# A minibinder at the surface of a beta-galactosidase subunit

We began with a minibinder of 65 residues in three helices. It sat with its second helix against the target, while the first helix, the loop after it and the third helix added contacts around that core. The target was the beta subunit of a Prevotellaceae beta-galactosidase, or possibly one domain of it. All the structures and binding effects here were predicted by a model, and experiments might tell a different story.

Starting design: MSEGERNAVFEQALRERLVEGRERGQPVNAESFKFVAYLLYSQAHGKKPDRAYAEEVLRRVLAQQ

Target sequence: MIIDTLDHLEKYVALNPLFPEVVKFLKQHSLEHLPEGKHAILEQDLFVNVQTAQGKTREAAVLECHRRMIDIQIPLSGSETYGYTPVAALPPASFNEEKDIAKYPGSPCQTYVTIHPGQFAIFFPQDGHAPCITDQPQLLKAIFKVKA

Predicted starting complex, target first:
């Protein structure tokens, strides 16, 4: 898991050959002005989802992980809190191949981190995360999906 | 631009990106850079990548270095 300000995202480009393309996209586009929905950069291997999510309590949030894709999550309309537990500390779960997701309902978050507009959170396949925690009813956010 | 000219643009962009990847300390091999090759093909041709061809060029360029 990496949390930093968007202007520092380029410091992490050594971690994935497609991360420079995310940096380039952010320089060329204002995320808050993109239509909601999926915006492909390289088909299903590199894209960004811009979506309005329903805010969740800590108790309602569910840990998830992805095996094929890395998440770069960027709150746009307000702060977002993520629950975090390493996947290595989570019980076995069925993996949905079509959606690239495993969910862990009832598993506790070991920590909670809050990020603000202008910041990002990177979740790698080993990072169990419970997104969308906020007191606001709705949260506009962008999620880059980057092939691992 | 002809197909051959677009392939040359693709190959040159790929060579440059491999140099940059080494300078950034990225692992540079066929598996780690195949998605970059797909992207650069798509940019050079203005269409969906020919994934098999892009991988063939990547392997050839890596072997020449």
């Amino acid at each position: 898991m990496i949390i930093d300000t968007l202007d520092h995202l380029e410091k992490y480009v050594a971690l994935n050959p497609l991360f420079p393309e995310v940096v380039k996209f952010l320089k060329q586009h204002s995320l808050e002005h993109l239509p909601e929905g999926k915006h492909a950069i390289l088909e299903q291997d590199l894209f960004v989802n811009v979506q309005t999510a329903q805010g969740k309590t800590r108790e309602a949030a569910v840990l998830e992980c992805h095996r094929r894709m890395i998440d770069i999550q960027i709150p746009l309309s307000g702060s977002e809190t993520y629950g975090y537990t390493p996947v290595a500390a989570l019980p076995p779960a069925s993996f949905n191949e079509e959606k690239d997701i495993a969910k862990y309902p009832g598993s506790p978050c070991q920590t909670y981190v809050t990020i603000h507009p202008g910041q990002f959170a990177i979740f790698f396949p080993q990072d169990g995360h419970a997104p969308c925690i906020t007191d606001q009813p709705q949260l506009l956010k962008a999620i880059f999906k980057v092939k691992a | 631009m002809s197909e051959g000219e677009r392939n040359a643009v693709f190959e040159q962009a790929l060579r440059e990106r491999l140099v940059e990847g080494r300078e950034r300390g990225q692992p540079v091999n066929a598996e780690s850079f195949k998605f970059v090759a797909y992207l650069l093909y798509s940019q050079a041709h203005g269409k969906k990548p020919d994934r098999a061809y892009a991988e063939e060029v990547l392997r050839r360029v890596l072997a020449q270095q």

Let's walk across the interface. On the binder's second helix, Phe33 and Val36 rested on target Pro17, and Phe35 lay against target Leu18, Asp45 and Lys147. Binder Tyr38 and Leu39 shared target Leu42, with Leu39 also reaching target Glu21.

From the first helix, Arg17 formed a salt bridge with target Glu21, and Arg24 leaned on target Val13. Binder Gln26, in the following loop, hydrogen-bonded to the backbone of that valine and touched target Ala14. From the third helix, Arg51 paired with target Glu43 and Asp45.

Every mutation was in the binder, and each variant was built from and compared with the best design so far, which I'll call the baseline.

## The polar contacts around the core

The first variant, Q26R, was predicted to bind more weakly. The loop glutamine had offered a neutral amide to the backbone of target Val13. Arginine can donate hydrogen bonds too, but it is longer and charged, and may have fitted that spot poorly. The variant could not be placed reliably, so its contacts remained unknown.

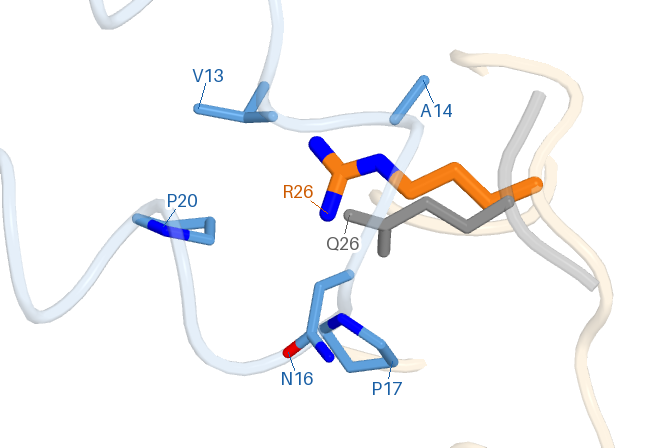
Q26R laid onto the baseline pose near target Val13 and Ala14, with the old side chain in gray, the new one in orange and target residues in blue. In every panel, a dashed line is a polar contact in that particular model; some don't hold up in repeat predictions, and the text doesn't count them.

R51N, on the third helix, came out behind in the prediction. Arginine had bridged two acidic target residues, Glu43 and Asp45, and asparagine has neither its charge nor its reach. The model settled on no clear arrangement, but losing those salt bridges was the likely cost.

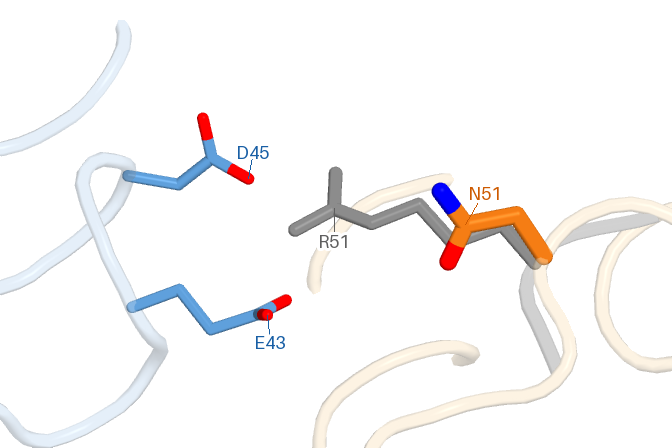
R51N laid onto the baseline pose beside target Glu43 and Asp45.

Back in the loop, Q26N was expected to hurt. Notice how small this mutation was: the amide stayed, on a tether one carbon shorter. The pose was uncertain, so I can only infer that the hydrogen bond to target Val13 needed glutamine's length as well as its chemistry. The starting design remained the baseline.

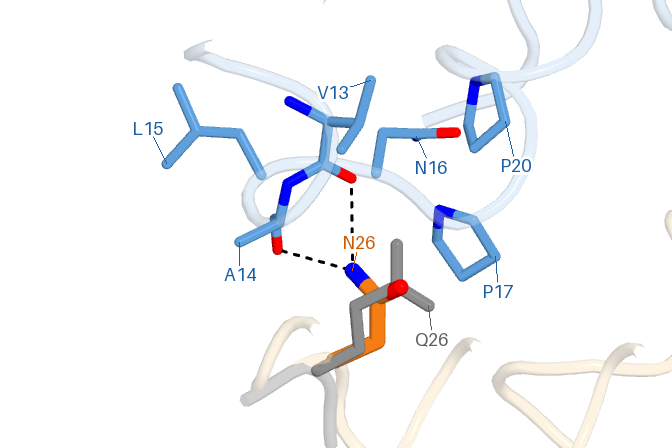
Q26N with the target stretch from Val13 to Pro17.

## The central helix and its neighbours

F33Y+F35Y was predicted to bind more tightly and became the baseline. Both second-helix rings kept their partners, Tyr33 on target Pro17 and Tyr35 on target Leu18, Asp45 and Lys147. Tyrosine adds a hydroxyl to the ring, which might suit the charged surroundings of position 35. However, no new hydrogen bond appeared to explain the gain, and this variant alone could not divide the credit.

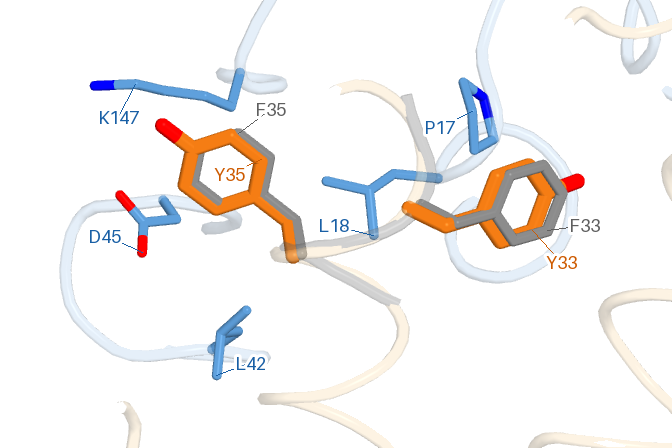
F33Y+F35Y with target Pro17, Leu18, Leu42, Asp45 and Lys147.

R17M was far inferior by the score. In the new baseline, this first-helix arginine had both a salt bridge to target Glu21 and a hydrogen bond to the backbone of target Pro17. Methionine is long and flexible but can supply neither interaction. That probably accounted for the drop, although there was no trustworthy pose to inspect.

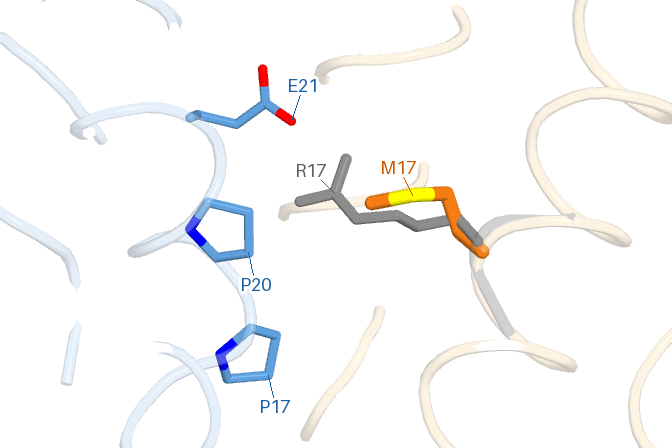
R17M superimposed on the baseline pose near target Pro17, Pro20 and Glu21.

R17L+L39N was predicted to be strongly deleterious. Leucine at position 17 again removed the charge facing target Glu21. Meanwhile, asparagine put a small polar group on the second helix where Leu39 had nestled against target Glu21, Ile41 and Leu42. Either could have done damage, and with two mutations and an unresolved pose, we cannot say what L39N would have cost alone.

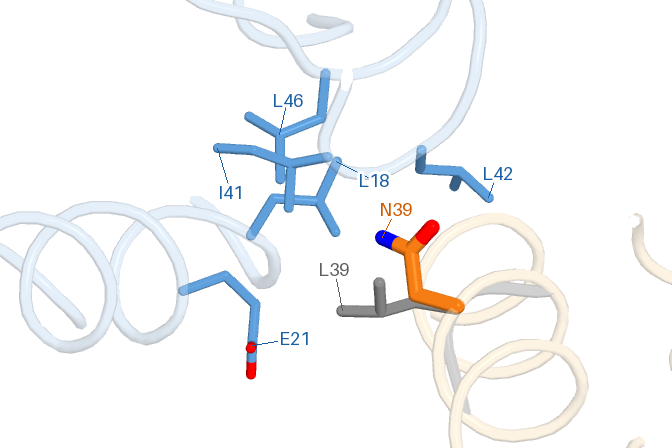
The L39N mutation of R17L+L39N, laid onto the baseline pose near target Glu21, Ile41 and Leu42.

P49A came out far behind the baseline. This proline, in the loop before the binder's third helix, had only grazed target Leu42 and Glu43, and the variant had no dependable placement, so contacts did not explain the loss. Proline restricts the backbone, and one possibility is that it held the loop in a shape that positioned nearby Arg51.

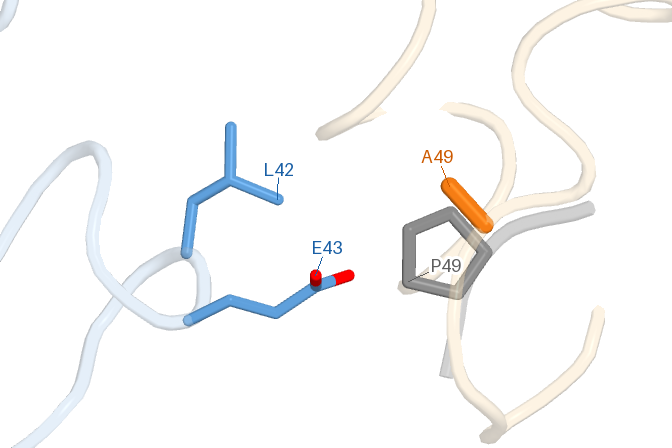
P49A beside target Leu42 and Glu43.

## The nonpolar surface from target Val13 to Leu42

R24Y, at the end of the first helix, was predicted to be beneficial. Arginine had leaned on target Val13 alone, whereas tyrosine covered both Val13 and Pro20. A broad ring plausibly matched these nonpolar side chains better than a slender, charged one. Elsewhere, binder Lys48 gained a salt bridge to target Glu43, which may also have contributed. Tyr24 was carried forward.

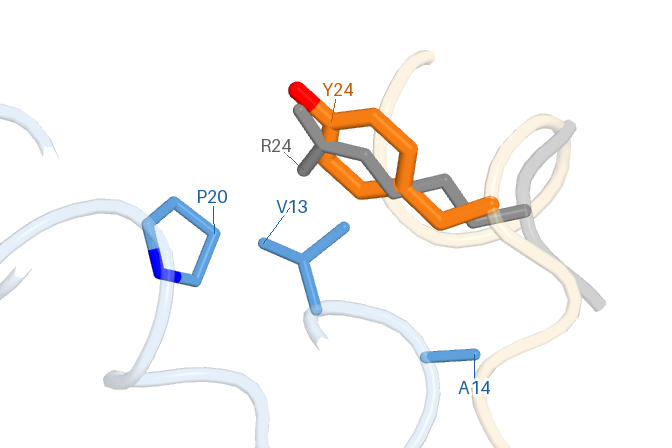
R24Y with target Val13, Ala14 and Pro20.

S32A+Y33Q was predicted to bind much more weakly. On the second helix, Ser32 had just brushed target Pro17, while Tyr33 had lain against it. Aromatic faces often pair well with proline rings, so the missing ring is a natural suspect. But the model could not position this variant with confidence, and the serine mutation was never tested alone.

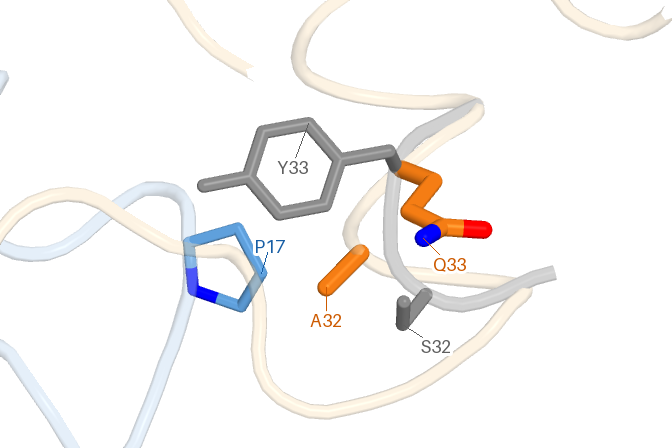
S32A+Y33Q laid onto the baseline pose at target Pro17.

Further along that helix, Y38Q was expected to hurt badly. Tyr38 had rested against target Leu42, and a flexible, polar glutamine offers a leucine much less nonpolar surface. Lost packing was the simplest reading, though no reliable structure emerged to confirm it.

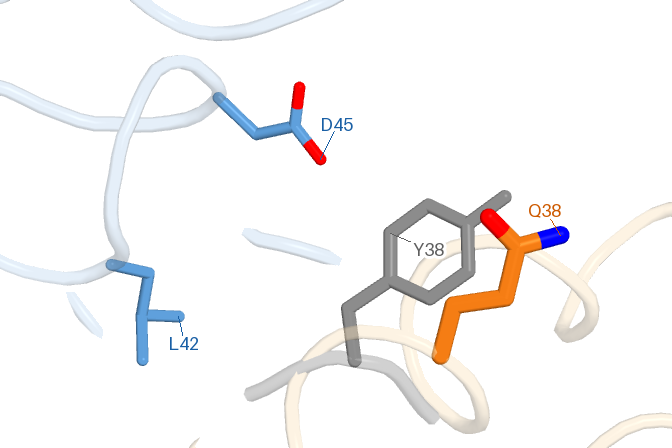
Y38Q near target Leu42 and Asp45.

Y24T fell far behind in the prediction. Where tyrosine had spanned target Val13 and Pro20, threonine made only a glancing contact with target Ala14, and binder Leu39 also lost its contact with target Ile41. Taken together, the three residues seen at position 24 suggested that coverage mattered: tyrosine reached both Val13 and Pro20, arginine one of them, and threonine neither.

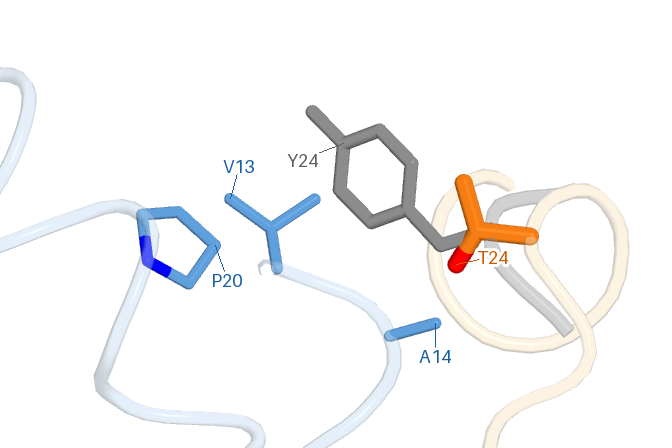
Y24T with target Val13, Ala14 and Pro20.

For Y35A, the prediction was strongly deleterious. The ring had lain across target Leu18, Asp45 and Lys147, a span that alanine's methyl group could hardly cover. The variant's placement was uncertain, but the result suggested that this site needed the bulk that phenylalanine and tyrosine both provided.

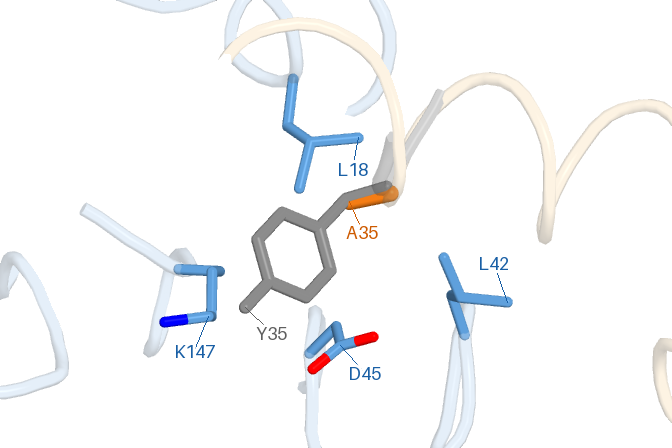
Y35A among target Leu18, Leu42, Asp45 and Lys147.

## Target Glu21, Pro17 and the binder's loops

Q43R came out ahead in the prediction and joined the baseline. Glutamine, late in the second helix, had scarcely reached target Glu21, and the longer, positive arginine formed a salt bridge with it. Binder Arg17 also gained packing against that glutamate, while the bridge from binder Lys48 to target Glu43 disappeared. Apparently, a second positive partner for Glu21 was worth the exchange.

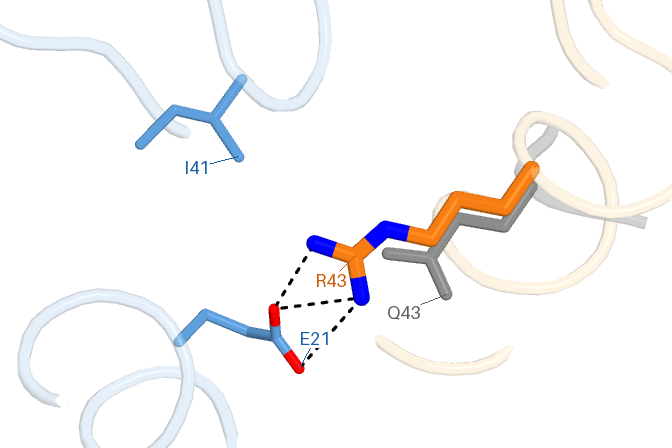
Q43R near target Glu21 and Ile41.

Q26L was predicted to bind far more weakly. In this baseline, glutamine had hydrogen-bonded to the backbone of target Val13 and touched target Ala14 and Pro17. Leucine kept only the Ala14 contact, and binder Tyr24 lost its hold on target Pro20. Recall that arginine and asparagine had also fallen behind here. All three results fitted a need for a hydrogen-bonding group at just glutamine's reach.

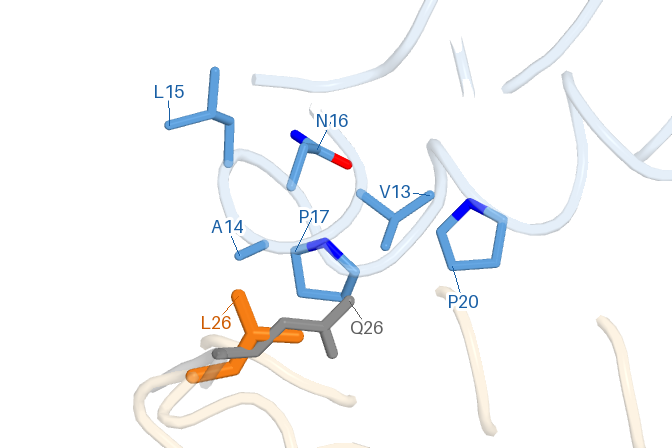
Q26L with target Val13, Ala14, Pro17 and Pro20.

By the score, P49K was greatly inferior. Proline had made only faint contact with target Leu42 and Glu43, and you might have expected a lysine to profit from that nearby acid. Instead, the model found no convincing pose. With alanine and lysine both costly, the proline's effect on loop shape looked more important than anything it touched.

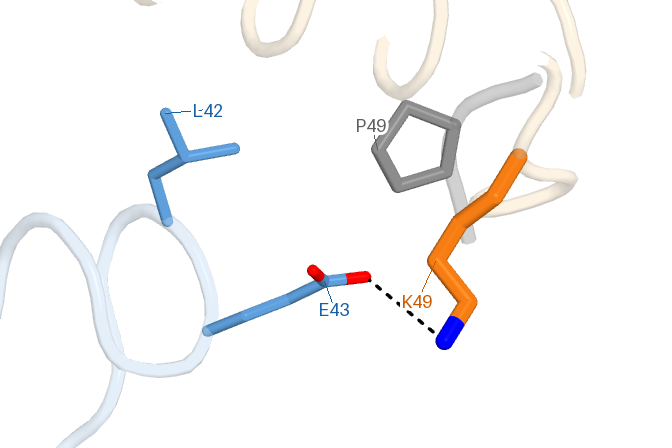
P49K beside target Leu42 and Glu43.

Y33F was predicted to be neutral, so the baseline kept tyrosine. Either ring sat on target Pro17. Elsewhere, binder Gln26 gained packing against target Val13, and binder Arg17 lost packing against target Glu21. The hydroxyl at position 33 therefore seemed dispensable. That hinted that F35Y had supplied the earlier joint gain, although other positions had changed in between.

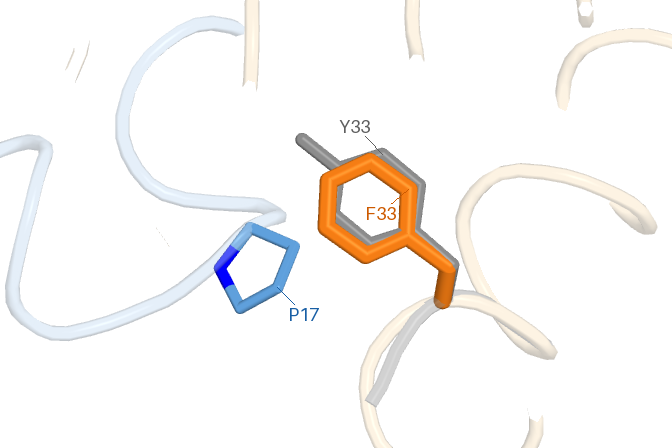
Y33F at target Pro17.

P27Q was superior by the score and was kept. This loop proline, next to binder Gln26, had lightly touched target Ala14, and glutamine made no consistent contact with the target at all. The contacts thus did not explain the improvement. Perhaps a freer backbone let the loop settle more comfortably, but that remains a guess.

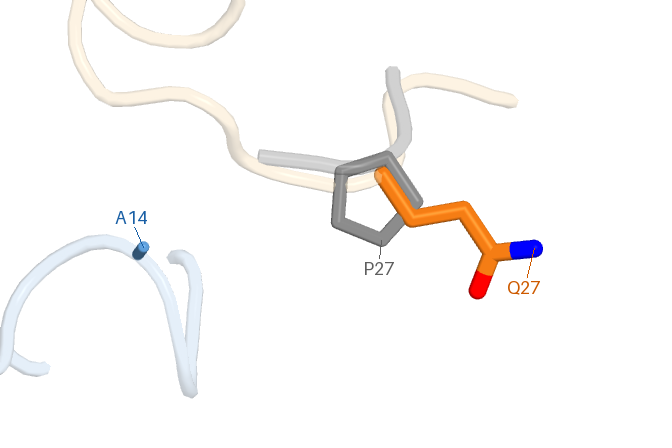
P27Q near target Ala14.

## The interface as a whole

That last variant was the best design overall. It carried R24Y+P27Q+F33Y+F35Y+Q43R, had a confidently modelled interface, and was predicted to bind far more tightly than the starting design.

Final design: MSEGERNAVFEQALRERLVEGREYGQQVNAESYKYVAYLLYSRAHGKKPDRAYAEEVLRRVLAQQ

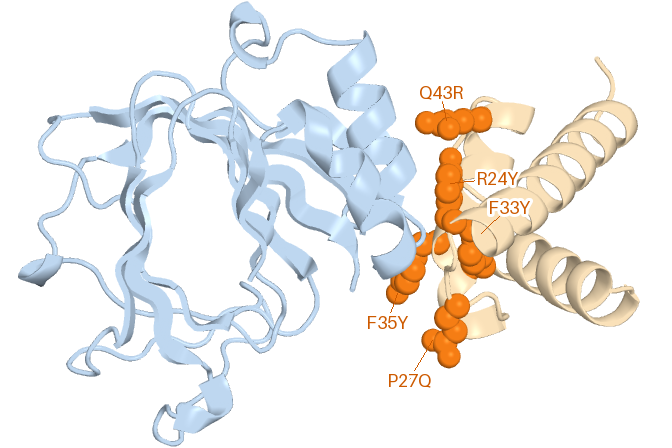
The whole final complex, with the target in pale blue, the binder in pale orange and the side chains that differ from the start as orange spheres.

So what did this target want from a binder? The predictions favored broad aromatic side chains over its exposed nonpolar groups: tyrosine at binder position 24 across target Val13 and Pro20, either phenylalanine or tyrosine at 33 on target Pro17, a ring at 35, probably best a tyrosine, against target Leu18, Asp45 and Lys147, and tyrosine at 38 on target Leu42. Binder Val36 and Leu39 completed that surface, though neither was tested alone.

Around this core, the predictions favored long positive side chains facing the acids, with binder Arg17 and Arg43 on target Glu21 and binder Arg51 on target Glu43 and Asp45. Arg43 also lay near target Lys24, a possible source of repulsion. In the binder's loops, they favored glutamine at 26 for its hydrogen bond to the target backbone, glutamine over proline at 27, and proline at 49.

The things to avoid, by these predictions, were trading the rings for smaller side chains, removing the charges at 17 and 51, changing the length or chemistry of Gln26, and assuming that a residue with little target contact, such as Pro49, was free to change.